Engineer: The target is bacterial large ribosomal subunit protein uL22: METVSKAIIKYVRISPRKARLVADMVRGMEVFTAVQILRNTNKKGARIVEKAILSAAANARNKESNLDVDNLIISKIFVDVGPTKVWKRFRAGTMGRVFRFRRHHAHLSVFLSKT

The starting nanobody, numbered sequentially, is: QVQLQESGGGSVQAGGSLRLSCVASGSVSSIRTMDWYRQAPGKQRELVAGINRNGRTMYGDFVKGRFTISRDNAKNTVYLQMDSLKPEDTAVYYCAAGVKKALFEFETYWGHGTQVTVSS

Backbone model:
């Protein structure tokens, strides 16, 4: 398979595990098929993965203006763990207590290829 | 506009088989994919199977080779052959058609659903 384009979405506020579940759903699918499925999936990760796929498809079209991007294959899709960030946060109206929040960030990479 | 009508649902004992059908009408030439989804009471709708215009198929993980999607282009019909049915397959099964309206503009049309009930 010949890679045509990619898209990387960094610092997505979703756990890598939840993002990987959605990425696994669409690995190896054609773009149109994947977008159809993701739009009908009630998960936050579905909208994020859909956005990444559409961005990669747009990048492919920019490189080859007559390319039928709907038939490109999601040949590679993966989720990297971003740095675990700890945010300090004060609760409004409290005694100034500091609450530590652990927020997971994911980096989502999507590659589209010709068959 | 695309209209979808499911049929073939019903009740069956565990281990049994059913064949669902979905007939498409209207602007059928615009259809790029035909899919089956299912939704059990209190659960989210989930993909069962799909088939694109090139005949490429896909299946939800829970299918594990038990279901087969197929298409008859002459009849604008897709089928879902469901074998080795389990009680957890009990759900309303929906047909869905994916339509491309324009570059990066996609729309989904839904059937009314057909009930599948698998008793133990």
């Amino acid at each position: 398979m010949e890679t045509v384009s990619k898209a990387i979405i960094k610092y997505v506020r979703i756990s890598p595990r939840k993002a990987r579940l959605v990425a696994d759903m669409v690995r190896g699918m054609e773009v149109f098929t994947a977008v159809q499925i993701l739009r009908n999936t009630n998960k936050k990760g579905a909208r994020i993965v859909e956005k990444a796929i559409l961005s990669a498809a747009a990048n492919a079209r920019n490189k080859e203006s007559n390319l039928d991007v709907d038939n490109l294959i999601i040949s590679k899709i993966f989720v990297d763990v971003g740095p675990t960030k700890v945010w300090k946060r004060f609760r409004a109206g409290t005694m100034g207590r500091v609450f530590r929040f652990r927020r997971h960030h994911a980096h989502l990479s999507v590659f589209l290829s010709k068959t | 506009q695309v209209q979808l009508q499911e049929s073939g649902g019903g009740s069956v004992q565990a281990g049994g088989s059913l064949r669902l059908s979905c007939v498409a009408s209207g602007s059928v030439s615009s259809i790029r994919t035909m899919d089956w989804y299912r939704q059990a009471p209190g659960k989210q709708r989930e993909l069962v199977a799909g088939i694109n215009r090139n005949g490429r198929t896909m299946y939800g993980d829970f299918v594990k080779g038990r279901f087969t999607i197929s298409r008859d282009n002459a009849k604008n019909t897709v089928y879902l052959q469901m074998d080795s049915l389990k009680p957890e397959d009990t759900a309303v099964y929906y047909c869905a058609a994916g339509v491309k309206k324009a570059l990066f503009e996609f729309e989904t049309y839904w059937g009314h659903g057909t009930q599948v009930t698998v008793s133990s």

Analyst: None of these binders has been made or assayed; all structures and binding effects are predictions.

Engineer: What's Lys100Asn, in the binder's CDR3, likely to do to binding?

Analyst: Likely diminish it. Lys100 rests against the target's Phe32 and Asp70 and forms a salt bridge with that aspartate. Short, neutral asparagine cannot supply the charge, which may be why no reliable pose emerges. The starting design remains the template for further substitutions.

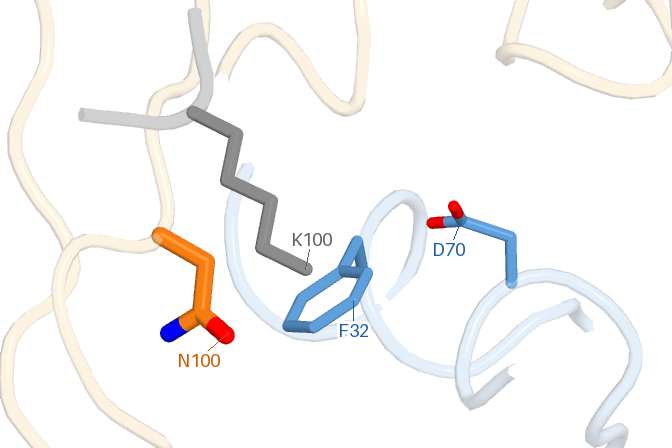
Lys100Asn beside target Phe32 and Asp70, with the old side chain gray, the new one orange and target residues blue. Here and below, any dashes link polar atoms that lie close in one sampled model; only those that persist from model to model count as bonds in the text.

Engineer: Do Asn52Arg in CDR2 and Phe106Gln in CDR3 together impair binding?

Analyst: Yes, predicted binding is severely impaired. Asn52 hydrogen-bonds to target Glu30, while Phe106 lies against target Phe32, Val35 and Arg39. The new design has no dependable pose, and either substitution could be responsible.

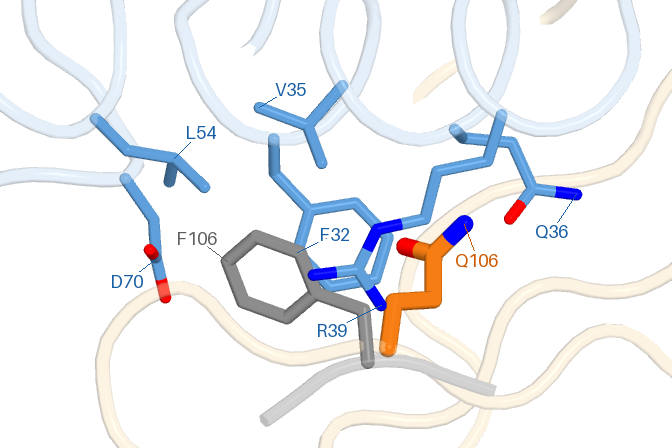
Phe106Gln laid onto the earlier pose, near target Phe32, Val35 and Arg39.

Engineer: Evaluate the effect of Phe104Leu, in CDR3, on affinity.

Analyst: No discernible effect on predicted affinity. Leucine touches the same target residues as phenylalanine, Ala57, Ala58 and Val69, so this nonpolar patch apparently doesn't require a ring. The template keeps Phe104.

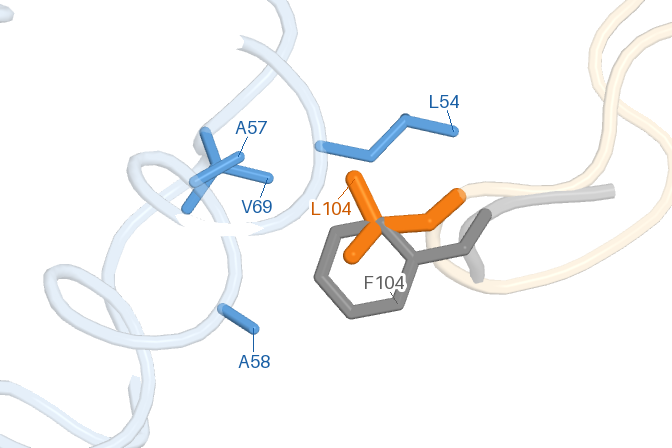
Phe104Leu among target Leu54, Ala57, Ala58 and Val69.

Engineer: What's Asn52Glu likely to do to binding?

Analyst: Likely enhance it. Asparagine offers a hydrogen bond to target Glu30; glutamate bonds to that residue's backbone and to target Thr33, nestling against both. Binder Arg32 also gains a salt bridge with Glu30 and a hydrogen bond to target Asn71. These gains seem to outweigh placing two negative charges close together and losing a little CDR3 contact. This becomes the template.

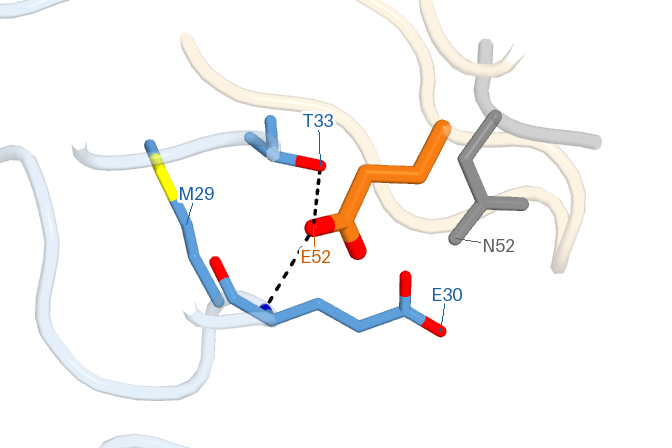
Asn52Glu beside target Met29, Glu30 and Thr33.

Engineer: Does Thr108Gly, in CDR3, impair binding?

Analyst: Yes, in the prediction it does. Thr108 hydrogen-bonds to target Asn40, whereas glycine makes no lasting contact. Losing that bond, and perhaps loosening the loop, could explain the drop.

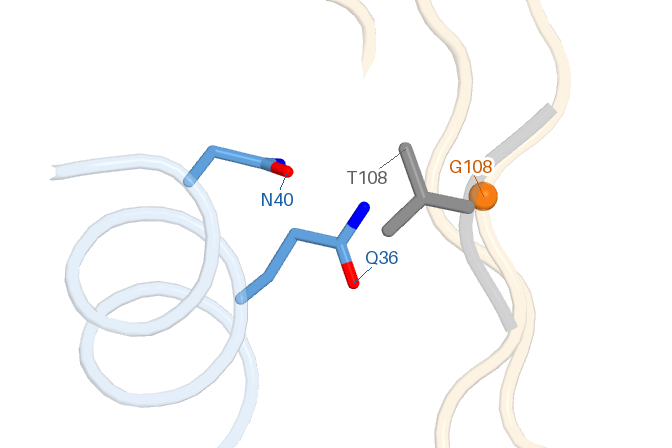
Thr108Gly near target Gln36 and Asn40.

Engineer: Evaluate the effect of Phe106Ile on affinity.

Analyst: Predicted affinity increases. Isoleucine keeps the contacts with target Phe32 and Val35 and trades Arg39 for Gln36. A compact, branched side chain may fit this helical surface better than a ring. Ile106 joins Glu52 in the template.

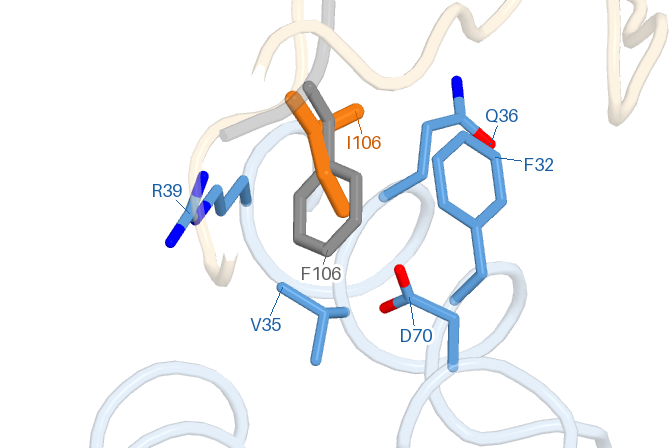
Phe106Ile against target Phe32, Val35, Gln36 and Arg39.

Engineer: And what's Ile106Leu likely to do?

Analyst: Likely weaken binding. Leucine keeps isoleucine's partners and adds target Arg39, but binder Phe104 loses touch with target Leu54. The two side chains are isomers, so shape seems to matter: moving the branch may disturb neighboring packing.

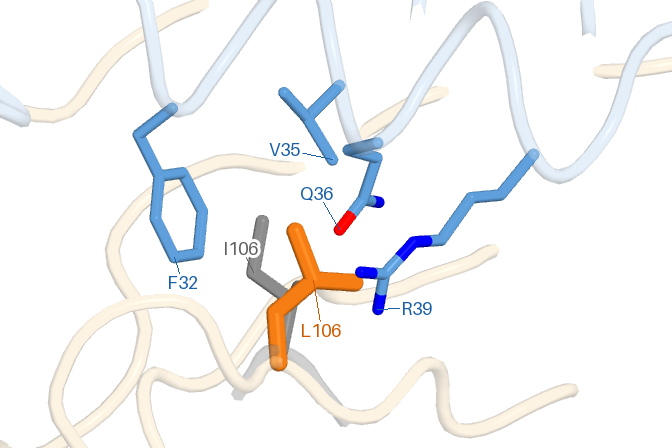
Ile106Leu against target Phe32, Val35, Gln36 and Arg39.

Engineer: Do Thr33Ser in CDR1 and Leu103Asp in CDR3 impair binding?

Analyst: Yes, modelled binding suffers. Serine retains the hydrogen bond to target Gln36 but gives up threonine's packing against target Phe32 and Thr33. Aspartate replaces leucine's contact with target Arg61 by a salt bridge, yet sits near the target's negative Asp68 and Asp70. Lost packing, repulsion or both could be the cause.

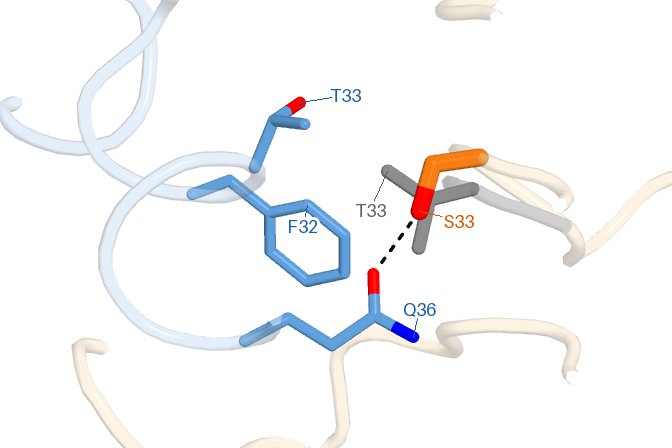
The binder's Thr33Ser near target Phe32, Thr33 and Gln36.

Engineer: Evaluate the effect of Asp35Lys, in CDR1, on affinity.

Analyst: Predicted affinity falls sharply. Asp35 hydrogen-bonds to target Gln36. Lysine is longer and oppositely charged, probably a poor fit for that space, and the design has no trustworthy pose.

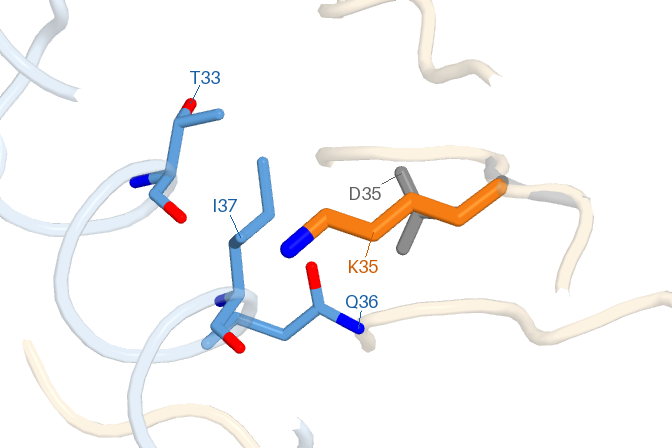
Asp35Lys laid onto the earlier pose, near target Thr33, Gln36 and Ile37.

Engineer: What are Gly98Leu and Leu103Met, both in CDR3, likely to do to binding?

Analyst: Likely diminish it greatly. Gly98 only grazes target Phe32 and Gln36, and Leu103 leans on target Arg61. With both replaced, the placement is uncertain. A side chain at 98 might crowd the interface, but its effect can't be separated from methionine's.

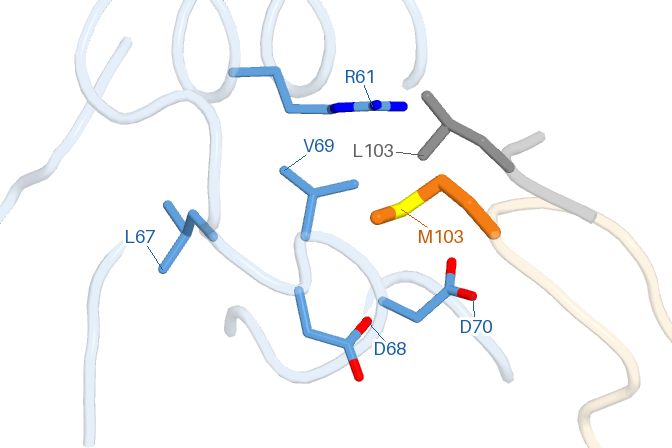
Leu103Met near target Arg61, Asp68, Val69 and Asp70.

Engineer: Does Glu52Arg impair binding?

Analyst: Yes, predicted binding is badly impaired. Arginine forms a salt bridge with target Glu30 but lacks glutamate's hydrogen bonds to the Glu30 backbone and target Thr33. Binder Arg32 loses its own bridge to Glu30, and binder Lys100 its bridge to target Asp68. One attractive charge pair apparently cannot repay the disrupted network.

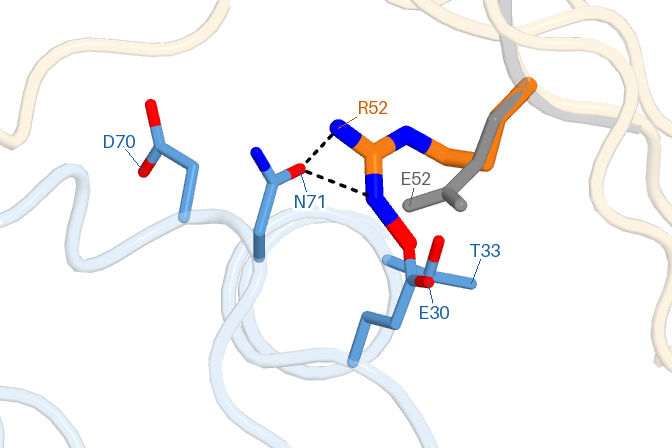
Glu52Arg with the old binder laid onto the new pose, near target Glu30, Thr33, Asp70 and Asn71.

Engineer: Evaluate the effect of Gly98Gln with Leu103Ile on affinity.

Analyst: Computed affinity decreases steeply. No convincing pose remains to show what replaces glycine's light touch on target Phe32 and Gln36, or leucine's contact with target Arg61. Both designs enlarging Gly98 fare poorly, which suggests limited room, though both also alter Leu103.

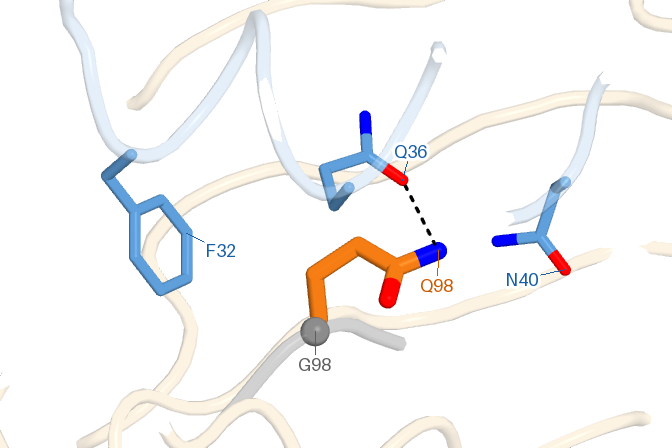
Gly98Gln near target Phe32, Gln36 and Asn40.

Engineer: What are Phe104Ser and Glu105Pro, in CDR3, likely to do to binding?

Analyst: Likely reduce it drastically. In the template, Phe104 covers target Leu54, Ala57 and Val69 and its backbone bonds to target Arg39, which Glu105 just brushes. Neither replacement holds a contact, and binder Lys100 loses its contacts with target Asp68 and Asp70. Serine removes nonpolar bulk and proline may reshape the loop; either could matter.

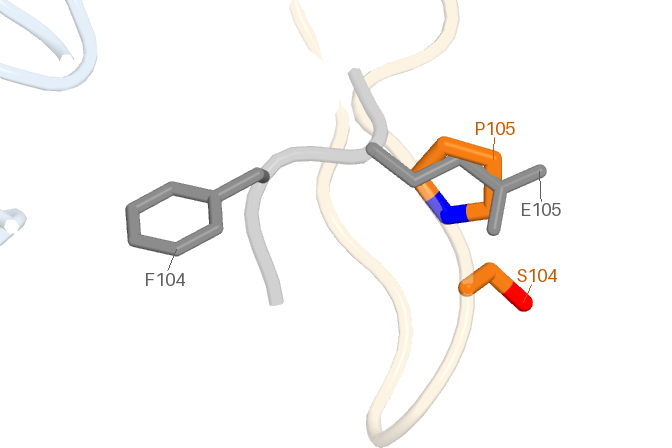
Phe104Ser and Glu105Pro with the old binder laid onto the new pose, with no target residue close enough to draw.

Engineer: Do Thr33Asn in CDR1 and Met58Tyr in CDR2 impair binding?

Analyst: No, they improve predicted binding. Asparagine keeps threonine's contact with target Thr33 and hydrogen bond to Gln36, while letting go of Phe32. Tyrosine keeps methionine's contacts with target Met29 and Ile37 and adds Thr33, plausibly through its broader ring. Binder Thr108 also gains a bond to Gln36. Neither substitution can be credited alone, and both enter the template.

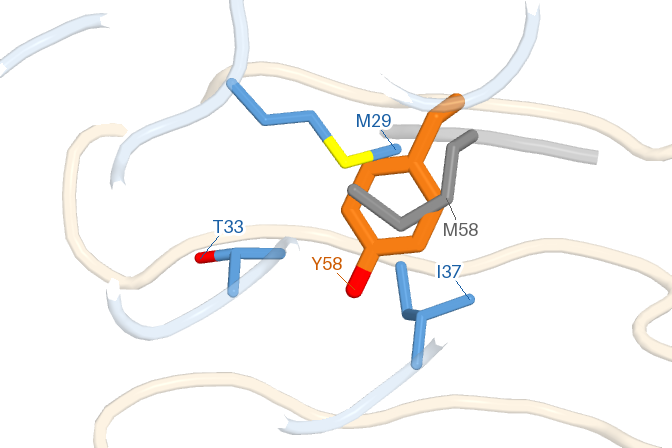
Met58Tyr against target Met29, Thr33 and Ile37.

Engineer: Evaluate the effect of Asn33Leu on affinity.

Analyst: Predicted affinity decreases. Leucine lies against target Phe32, Thr33 and Gln36 but cannot make asparagine's hydrogen bond to Gln36. Binder Arg32 switches its salt bridge from target Glu30 to Asp70, and binder Glu52 loses its backbone bond and packing with Glu30. The extra nonpolar contact seems a poor exchange.

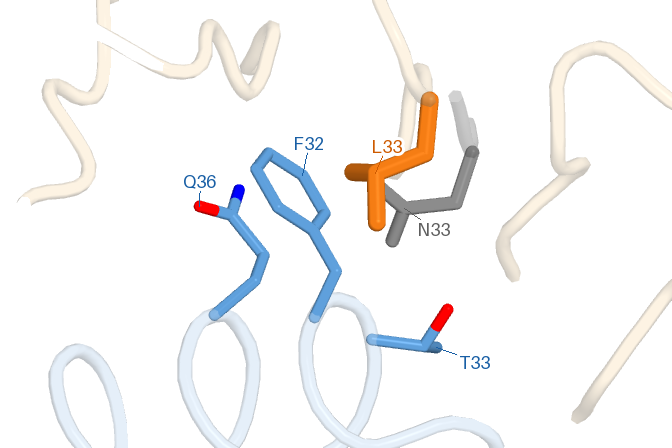
Asn33Leu beside target Phe32, Thr33 and Gln36.

Engineer: What's Phe104Trp likely to do to binding?

Analyst: Likely nothing. Tryptophan still covers target Leu54, Ala57 and Val69 and adds Ala58, while the backbone bond to target Arg39 disappears. As with leucine, the patch seems to accept another sizeable hydrophobic group without rewarding it. Phe104 stays.

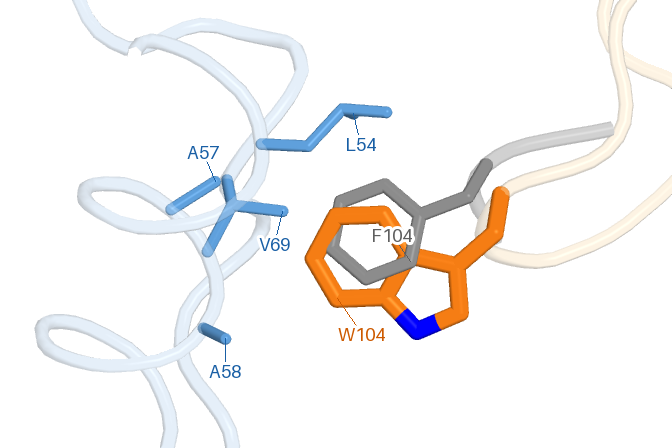
Phe104Trp among target Leu54, Ala57, Ala58 and Val69.

Engineer: Does Ile106Phe impair binding in this template?

Analyst: Yes, binding is predicted to weaken. The ring adds target Arg39 to isoleucine's partners, but binder Asp35 and Thr108 lose hydrogen bonds to target Gln36, and binder Asn54 loses one to target Glu30. Its bulk may shift the surrounding interface, consistent with the earlier preference for isoleucine.

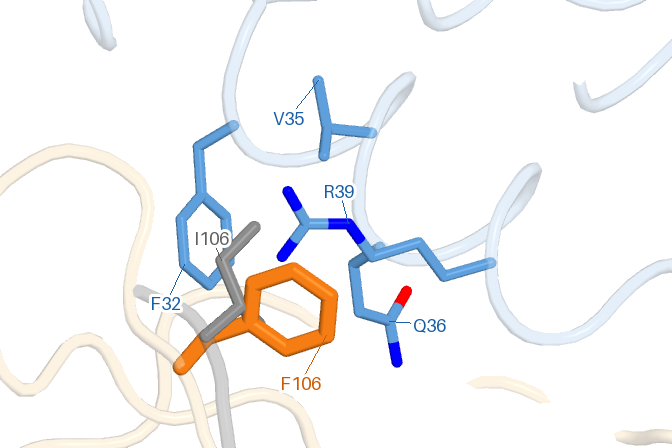
Ile106Phe against target Phe32, Val35, Gln36 and Arg39.

Engineer: Evaluate the effect of Asn33Tyr on affinity.

Analyst: Expected affinity decreases markedly. Asparagine sits against target Thr33 and bonds to Gln36; with tyrosine, no credible pose appears. The ring is probably too large for this site.

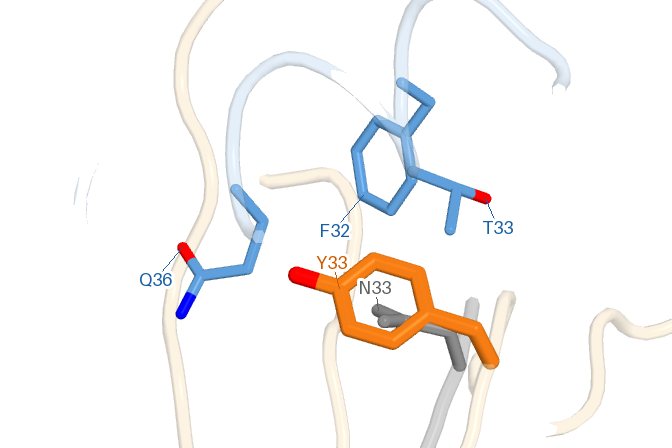
Asn33Tyr near target Phe32, Thr33 and Gln36.

Engineer: Which design comes out best overall?

Analyst: The one carrying Thr33Asn, Asn52Glu, Met58Tyr and Phe106Ile, with a confidently modelled interface and far better predicted binding than the start: QVQLQESGGGSVQAGGSLRLSCVASGSVSSIRNMDWYRQAPGKQRELVAGIERNGRTYYGDFVKGRFTISRDNAKNTVYLQMDSLKPEDTAVYYCAAGVKKALFEIETYWGHGTQVTVSS

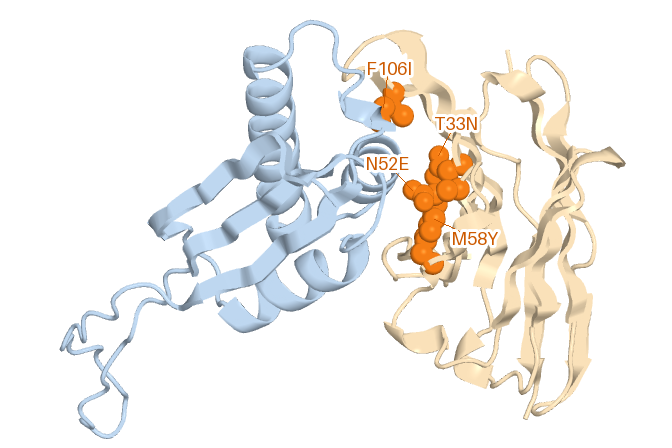
The final complex, with the target pale blue, the binder pale orange and side chains that differ from the start as orange spheres.

Engineer: What does this target want from a binder?

Analyst: The predictions favor close-fitting nonpolar groups surrounded by polar bonds. Binder position 106 prefers isoleucine against target Phe32, Val35 and Gln36. Position 104 accepts phenylalanine, leucine or tryptophan near target Ala57 and Val69. Tyr58, favored together with Asn33, covers target Met29, Thr33 and Ile37.

Small polar side chains suit binder positions 33, 35 and 108: Asn33, Asp35 and Thr108 all bond to target Gln36, and Thr108 also to Asn40. Binder Glu52 bonds to target Thr33 and the Glu30 backbone, binder Arg32 pairs with Glu30's charge, and binder Lys100 pairs with target Asp68 and Asp70.

The predictions disfavor arginine at 52, lysine at 35, leucine or tyrosine at 33, leucine or phenylalanine at 106, asparagine at 100 and glycine at 108. Gly98, Leu103 and Glu105 look safest left alone, though that evidence comes only from paired substitutions.